# Fitting an antibody to the charged loops and nonpolar patches of AF_0552

This site posed a problem of mixed chemistry. A charged loop lay beside exposed aromatic and aliphatic side chains, so a binder had to cover nonpolar surface while compensating polar groups for the water it displaced. The target was the putative sulfur carrier protein AF_0552 from Archaeoglobus, and the binder was an antibody Fv. All structures and binding effects described here were predicted by computation, with no experimental measurement.

Target sequence: MAIKVRLPASINQGDLEIDAEKLTVNQLIALLSQITGKDLEKILKRDGELSPFISIFVNGRNVRYAEGLETEVRSGDEVSIVPTVAGG

Starting design: VH: EVQLVQSGAEVKKPGESLKISCKGSGYTFTVSLIGWVRQMPGKGLEWMGYIWVRLSRTRYSEKFKVQVTISADKSISTAYLQWSSLKASDTAMYYCARADLGDPNGGPYDVWGQGTLVTVSS VL: DIVMTQTPLSLSVTPGQPASISCRSSQSLVSELGITALHWYLQKPGQSPQLLIYEVSNRFSGVPDRFSGSGSGTDFTLKISRVEAEDVGVYYCMQESITPETFGQGTKVEIK

Predicted complex (target, then binder):
């Protein structure tokens, strides 16, 4: 089983599948940086926090209402990384 | 109703310390940025800095970096702006404002406190 | 720091007439994700600032449709199609694309 990741087209064309049992969102971002060749630490974060211009959903739940960057992602989960309209 | 309520006006002398507060209600305080904005008498708005409430991470405008401390107490949904030694030039209105980072219907600094007037004079 | 320059700094308008306020940034505000975090606030006399327009052109909830925002890159405009008495105050552009956040100097709008 894999973690399915949906990314903005500006970061990656098409979805990615990650073969991992369990990751934090933070660890997933580091891995996605290696896979895409883009500095996602810079693109998705501000001040070590998730950027105010980005929302991340794990199985449809906004991680800001969970553990943020420390939210756990497991094999079989779907992660969506999307730009937000400012503030939200 | 989403609100930011600030502490009352202050009259101080140079050299005194001060800590003013901004209490949030009606939303998930920990999923927010709280920014502080200074307005000197008859002047425009100046961004001083903000705090990411969840992990208490701060960023300051370079102008204010060594002059003030921004902090928060999550247990009482309150952010603070603090001086260790006030100067007469700190006389101004101070606003807090929030961004609710989890609200898709929200906007940047979409809710402001009523302001705290700080007067520093000999 | 990004400098935000507003023109004019003061504007006296006949009621019912349009008003236009310019805001120019010292460098592009477009992010790597294509987001332009340029916002407009109104501070009415004796009040706290209130959000009008976010991300260039999005009208915040409750803001009348006579307010509109436009622009790109470094040049931005707030327009009021028909100025009303309640629109009096100081208008500020603000950017949060590149920290530290910065405000323009403000544009005072008055009724003639």
């Amino acid at each position: 089983m894999a973690i399915k990741v949906r990314l903005p087209a500006s970061i990656n064309q098409g979805d990615l599948e990650i073969d991992a049992e369990k990751l934090t969102v933070n660890q997933l971002i580091a891995l996605l940086s290696q896979i895409t060749g883009k500095d996602l630490e810079k693109i998705l974060k501000r001040d070590g926090e998730l950027s105010p211009f980005i929302s991340i959903f794990v199985n449809g739940r906004n991680v800001r209402y969970a553990e943020g960057l420390e939210t756990e992602v497991r094999s079989g989960d779907e992660v969506s990384i999307v730009p937000t309209v400012a503030g939200g | 109703e989403v609100q930011l309520v600030q502490s009352g006006a202050e009259v101080k002398k140079p050299g005194e310390s001060l800590k003013i507060s901004c209490k949030g209600s009606g939303y998930t305080f920990t999923v927010s940025l709280i920014g502080w904005v200074r307005q000197m008498p008859g002047k425009g708005l100046e961004w001083m800095g903000y705090i990411w409430v969840r992990l208490s991470r701060t960023r300051y405008s370079e102008k204010f970096k060594v002059q003030v401390t921004i902090s928060a107490d999550k247990s009482i949904s309150t952010a603070y702006l603090q001086w260790s030694s006030l100067k007469a030039s700190d006389t101004a209105m101070y606003y807090c404002a929030r961004a609710d980072l989890g609200d898709p219907n929200g906007g940047p600094y979409d809710v402001w406190g009523q302001g705290t007037l700080v007067t520093v004079s000999s | 720091d990004i400098v935000m320059t507003q023109t004019p700094l003061s504007l006296s308008v006949t009621p019912g007439q349009p008003a236009s306020i310019s805001c120019r940034s010292s460098q592009s505000l477009v992010s790597e994700l294509g987001i332009t975090a340029l916002h407009w606030y109104l501070q009415k006399p004796g009040q706290s600032p209130q959000l009008l327009i976010y991300e260039v052109s999005n009208r915040f909830s409750g803001v009348p449709d006579r307010f509109s925002g436009s622009g790109s890159g470094t040049d931005f405009t707030l327009k009021i199609s028909r100025v009303e008495a309640e629109d009096v105050g100081v208008y500020y552009c603000m950017q949060e694309s590149i920290t530290p956040e910065t405000f323009g100097q403000g544009t005072k709008v008055e009724i003639k």

The prefixes H: and L: mark the antibody's heavy and light chains, and unprefixed residues belong to the target. Numbering is sequential along each chain. Each design was made from, and compared with, the best one so far, called the incumbent.

In the starting model, CDR-H2 faced the acidic loop residues D47 and E49, while CDR-H1 and CDR-H3 met the helical residues R64 and Y65. The light chain covered I11, I43 and F53 and hydrogen-bonded to R46.

## 1. L:E96Q

L:E96Q was computed to be strongly unfavorable. The original CDR-L3 glutamate lay against F53 and made a backbone hydrogen bond to R46, but the variant had no reliable bound arrangement. Glutamine removes the charge while keeping the backbone and nearly the same shape, so those contacts did not explain the loss.

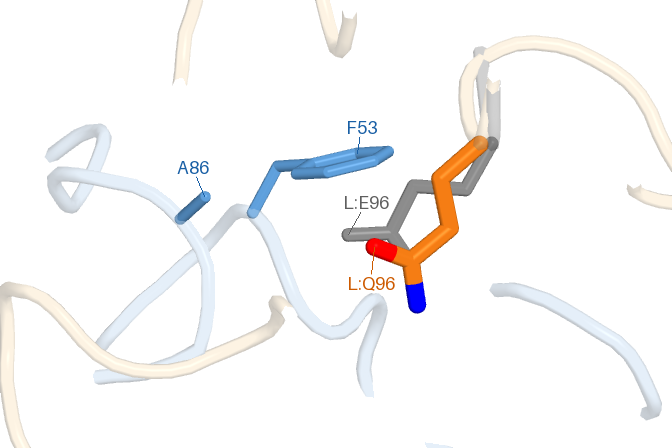
L:E96Q is overlaid on the incumbent's pose near F53 and A86, with the old side chain gray, the new one orange and target residues blue. Throughout, dashed lines are the polar contacts of just the one model drawn; some don't hold up in repeat predictions, and the text doesn't count them.

## 2. H:L55D

With H:L55D, the modelled interaction got much weaker. The CDR-H2 leucine had rested against E49, and after the mutation the antibody could not be placed with confidence. Aspartate would bring one carboxylate close to another, making repulsion a plausible cause.

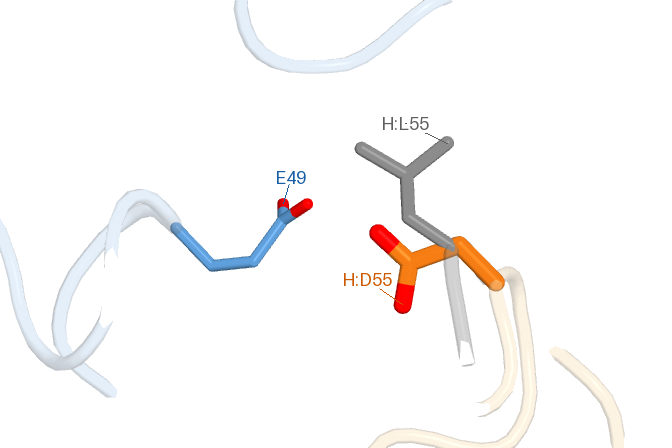
H:L55D is shown beside target E49.

## 3. H:G107Y

H:G107Y also made the modelled interaction far weaker. This CDR-H3 glycine had only grazed A86 and G87. A tyrosine ring may have crowded the interface or altered the loop's shape, although no dependable complex emerged to show either.

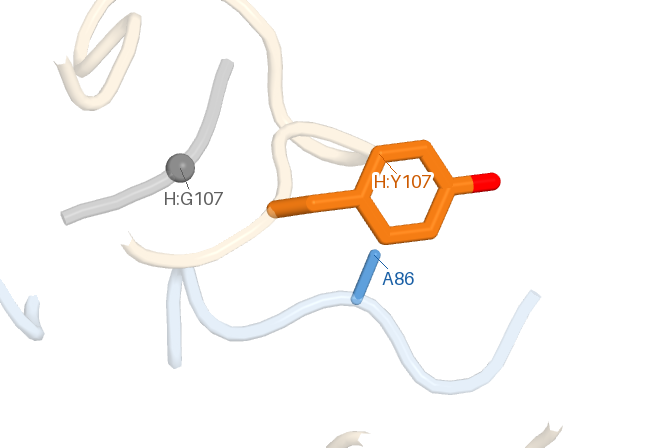
H:G107Y is shown with target A86.

## 4. L:E96V

The computed effect of L:E96V was highly unfavorable. The binding geometry became uncertain, leaving the fate of the R46 and F53 contacts unknown. Valine is short and branches near the backbone, so it may have fitted poorly where a longer side chain had lain against F53.

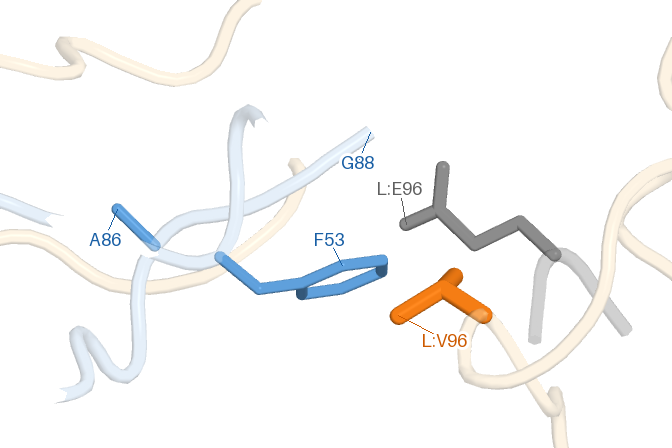
L:E96V appears with target F53, A86 and G88.

## 5. H:Y50E + H:R54P + H:R59G + H:D103S

Together, H:Y50E + H:R54P + H:R59G + H:D103S greatly weakened the modelled interaction. In the incumbent, D47 had a hydrogen bond from H:Y50 and a salt bridge from H:R59. H:R54 bonded to the backbone of R64 and A66, while H:D103 just brushed Y65.

The design removed several hydrogen-bond donors, put an acid near D47 and constrained CDR-H2 with proline. It gave no credible pose, and the damage could not be assigned to any one mutation.

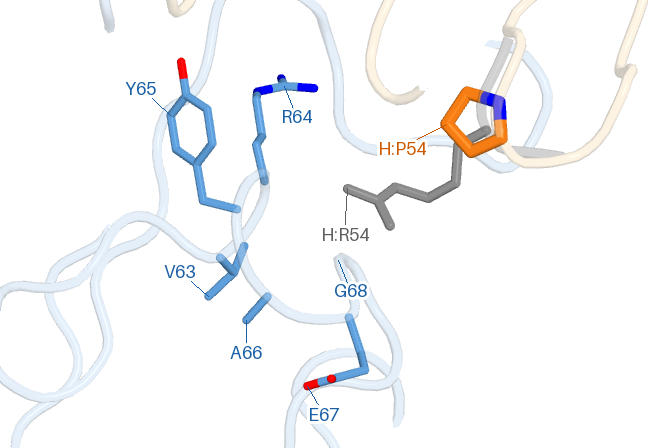
H:R54P is overlaid on the incumbent's pose beside target residues V63 through G68.

## 6. H:V31N

H:V31N was computed to be very unfavorable. The CDR-H1 valine had nestled against R64 and Y65, whereas the asparagine variant lacked a well-defined placement. An amide is costly to bury without hydrogen-bond partners, which may have made it a poor substitute for a compact nonpolar group.

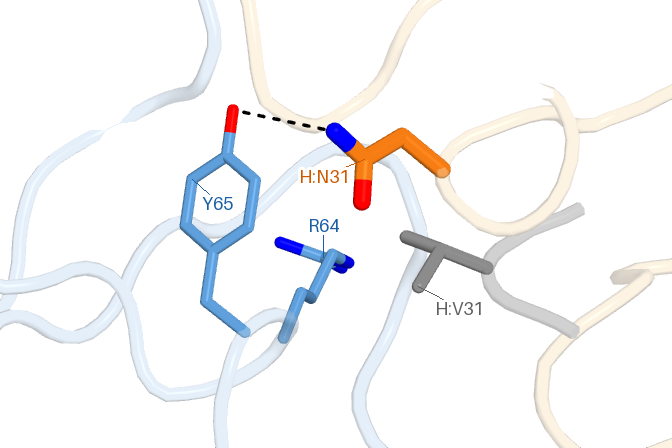
H:V31N is shown next to target R64 and Y65.

## 7. H:L55S

With H:L55S, the modelled interaction got much stronger. Leucine had simply touched E49, but serine hydrogen-bonded to it, and elsewhere L:T99 gained contact with R46. A small neutral donor probably suited the carboxylate better than either leucine's hydrocarbon or aspartate's like charge. This design became the incumbent.

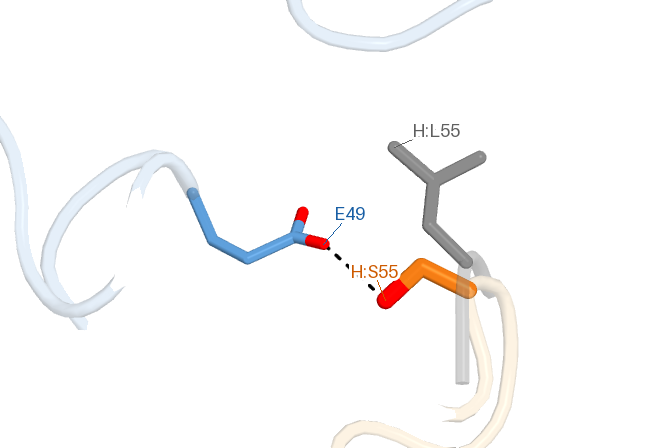
H:L55S is shown beside target E49.

## 8. L:E96Q

L:E96Q, now made in the presence of H:S55, was computed to be favorable and was carried forward. Glutamine kept both the backbone hydrogen bond to R46 and the contact with F53. Around it, L:E101 gained a salt bridge with R46, H:R57 settled against D47, and H:G102 made a backbone hydrogen bond to N62. The H:T28 contact with Y65 was lost, as were hydrogen bonds from H:R57 and L:Y54 to the backbones of G48 and A86, respectively.

Removing one CDR-L3 charge may have helped another pair with R46, but any such benefit depended on context, since the same mutation had fared badly in design 1.

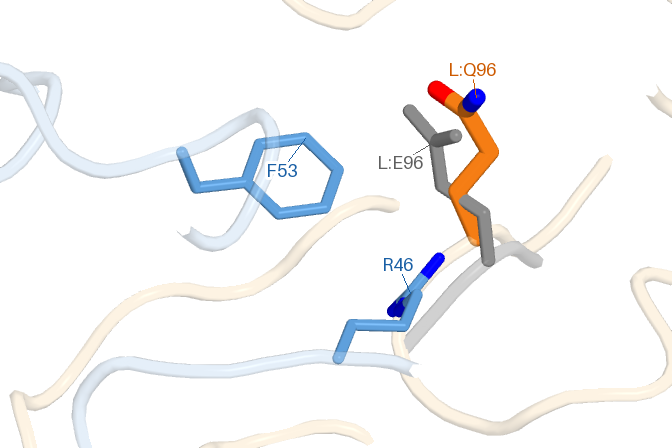
L:E96Q appears with target R46 and F53.

## 9. L:A37P

L:A37P left the modelled interaction about the same. Alanine and proline both met F53 from CDR-L1, suggesting that either small nonpolar residue could serve. The incumbent kept its alanine.

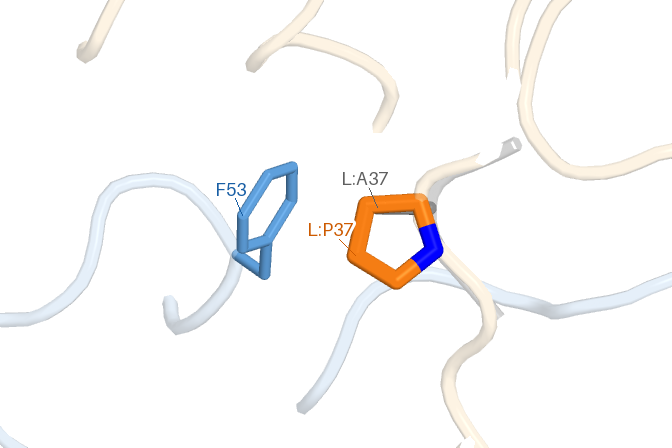
L:A37P is shown against target F53.

## 10. H:G107W + L:E32D + L:N58F + L:S97Y

The combination H:G107W + L:E32D + L:N58F + L:S97Y was computed to be strongly unfavorable. Tryptophan pressed against R46, P52 and F53, where glycine had hardly made contact, and phenylalanine reached G87 as well as A86. L:D32 retained the K42 salt bridge and I43 contact, and L:Y97 kept the backbone bond to R46.

Contacts formed elsewhere with Y65, G48 and V85, but H:G102 lost N62, L:L33 lost I11 and L:Q96 lost F53. The added bulk may have displaced useful packing. That echoed design 3, although the tryptophan's effect was not isolated.

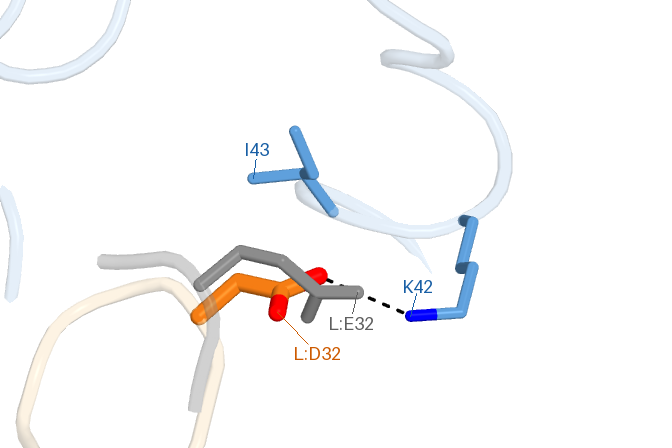
L:E32D is shown with target K42 and I43.

## 11. H:R57Q + H:L101N + L:E32L + L:L33I

After H:R57Q + H:L101N + L:E32L + L:L33I, the modelled interaction was far weaker. H:R57 and L:E32 had formed salt bridges with E49 and K42, which neutral replacements could not preserve. H:L101 had lain against P52 and R64, and L:L33 among P8, I11, I43 and I54. Lost charge pairing and altered packing were both plausible causes, but no trustworthy pose remained to examine.

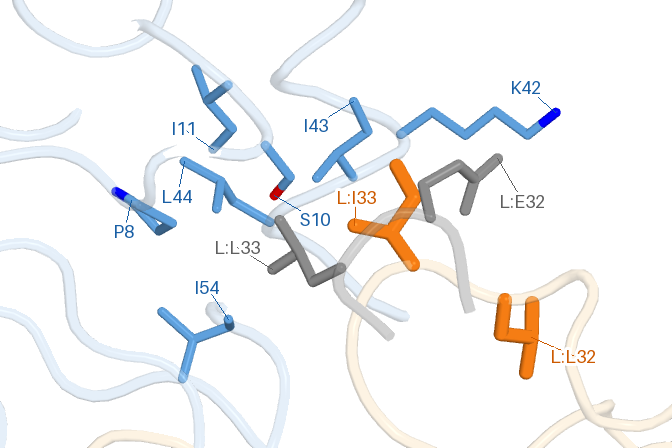
L:L33I and L:E32L are overlaid on the incumbent's pose near target P8, I11, K42, I43 and I54.

## 12. H:R59K + H:P104Q + H:P108Q + L:I35F

H:R59K + H:P104Q + H:P108Q + L:I35F strengthened the modelled interaction, and all four mutations entered the incumbent. L:F35 kept isoleucine's contacts with F53 and P83 and extended to T84. H:Q104 lay against F57 and V82, where proline had only skimmed the surface, and H:Q108 came just within reach of F53. H:K59 still touched D47 but lacked arginine's salt bridge.

Nearby, L:L33 gained P83 and L:E55 gained T84. Broader coverage of this largely nonpolar patch may have produced the gain, though the credit belonged to the group.

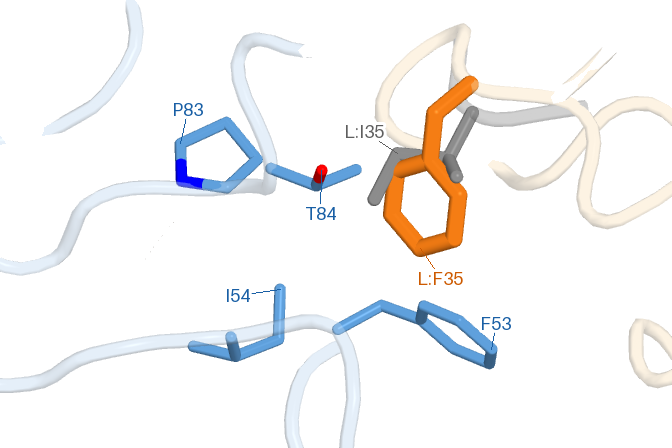
L:I35F appears with target F53, I54, P83 and T84.

## 13. H:Q104P

The reversion H:Q104P was computed to be roughly neutral. Proline exchanged the packing against F57 and V82 for glancing contacts with S55, F57, T84 and V85. Glutamine's closer fit therefore seemed unnecessary for the preceding gain, though it stayed in the incumbent.

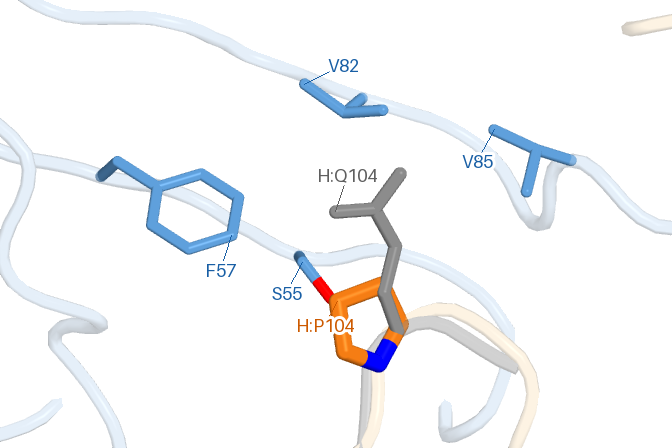
H:Q104P is shown with target S55, F57, V82 and V85.

## 14. L:T99V

With L:T99V, the modelled interaction was essentially unchanged. Threonine had lightly touched R46 and D47, while valine sat more fully against R46, and H:W52 gained packing with D47. The added contact brought no evident benefit, and threonine was retained.

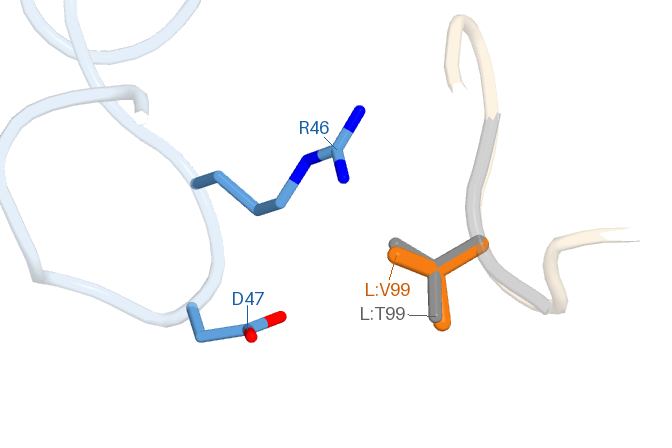
L:T99V is shown near target R46 and D47.

## 15. H:K59R

H:K59R made little difference to the modelled interaction. Arginine restored the salt bridge with D47, and L:N58 gained a hydrogen bond to the G88 backbone. The bridge may have added little because D47 already had other partners, or because pairing charges costs hydration. Lysine remained in the incumbent.

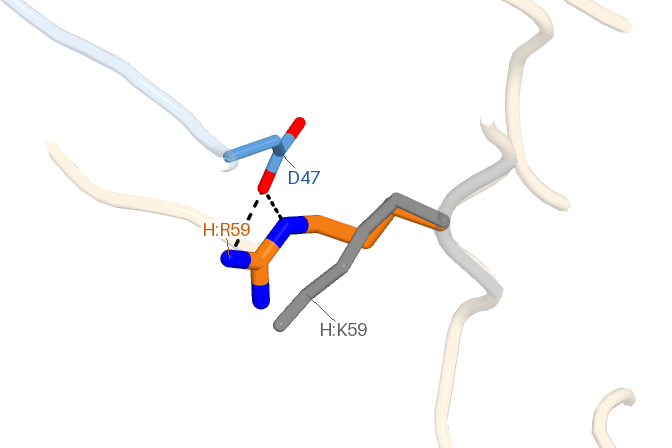
H:K59R is shown beside target D47.

## 16. L:E32Y

L:E32Y was computed to be about neutral and was not carried forward. Tyrosine gave up the K42 salt bridge, kept contact with I43 and reached K38. Packing by the ring may have offset the lost charge pair.

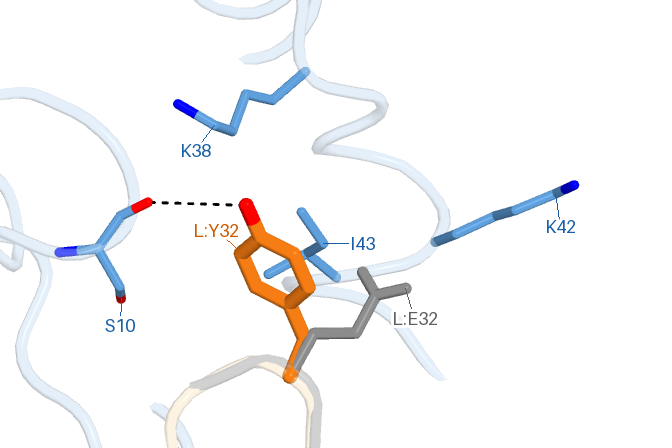
L:E32Y appears with target S10, K38, K42 and I43.

## The resulting antibody

Design 12 was the best overall, with a modelled interaction far stronger than that of the start. It carried H:L55S + H:R59K + H:P104Q + H:P108Q + L:I35F + L:E96Q.

Final design: VH: EVQLVQSGAEVKKPGESLKISCKGSGYTFTVSLIGWVRQMPGKGLEWMGYIWVRSSRTKYSEKFKVQVTISADKSISTAYLQWSSLKASDTAMYYCARADLGDQNGGQYDVWGQGTLVTVSS VL: DIVMTQTPLSLSVTPGQPASISCRSSQSLVSELGFTALHWYLQKPGQSPQLLIYEVSNRFSGVPDRFSGSGSGTDFTLKISRVEAEDVGVYYCMQQSITPETFGQGTKVEIK

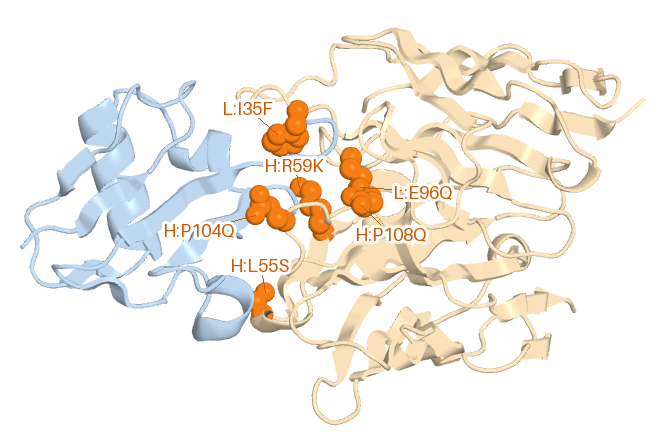
The whole final complex shows the target in pale blue and the antibody in pale orange, with side chains that differ from the start as orange spheres.

## What this target wants from a binder

At the charged loop, the predictions favored hydrogen-bond donors facing the acids. The clearest case was a small neutral hydroxyl at H:55 for E49. H:Y50, H:W52 and H:R57 surrounded D47, and either lysine or arginine served at H:59. R46 was held by CDR-L3 backbone bonds and L:E101, with glutamine favored at L:96 only once H:S55 was present.

Around that loop, the favored designs offered nonpolar side chains: H:V31 for R64 and Y65, H:L101 for P52 and R64, L:L33 for I11 and I43, and a small residue at L:37 for F53. An aromatic at L:35 covered F53, P83 and T84, although its benefit was never isolated. H:104, L:99 and L:32 each tolerated a change of chemistry.

The predictions argued against an acid facing E49, asparagine at H:31, valine at L:96, large aromatics at H:107, and removing several polar partners at once. Extra contacts alone did not reliably strengthen predicted binding.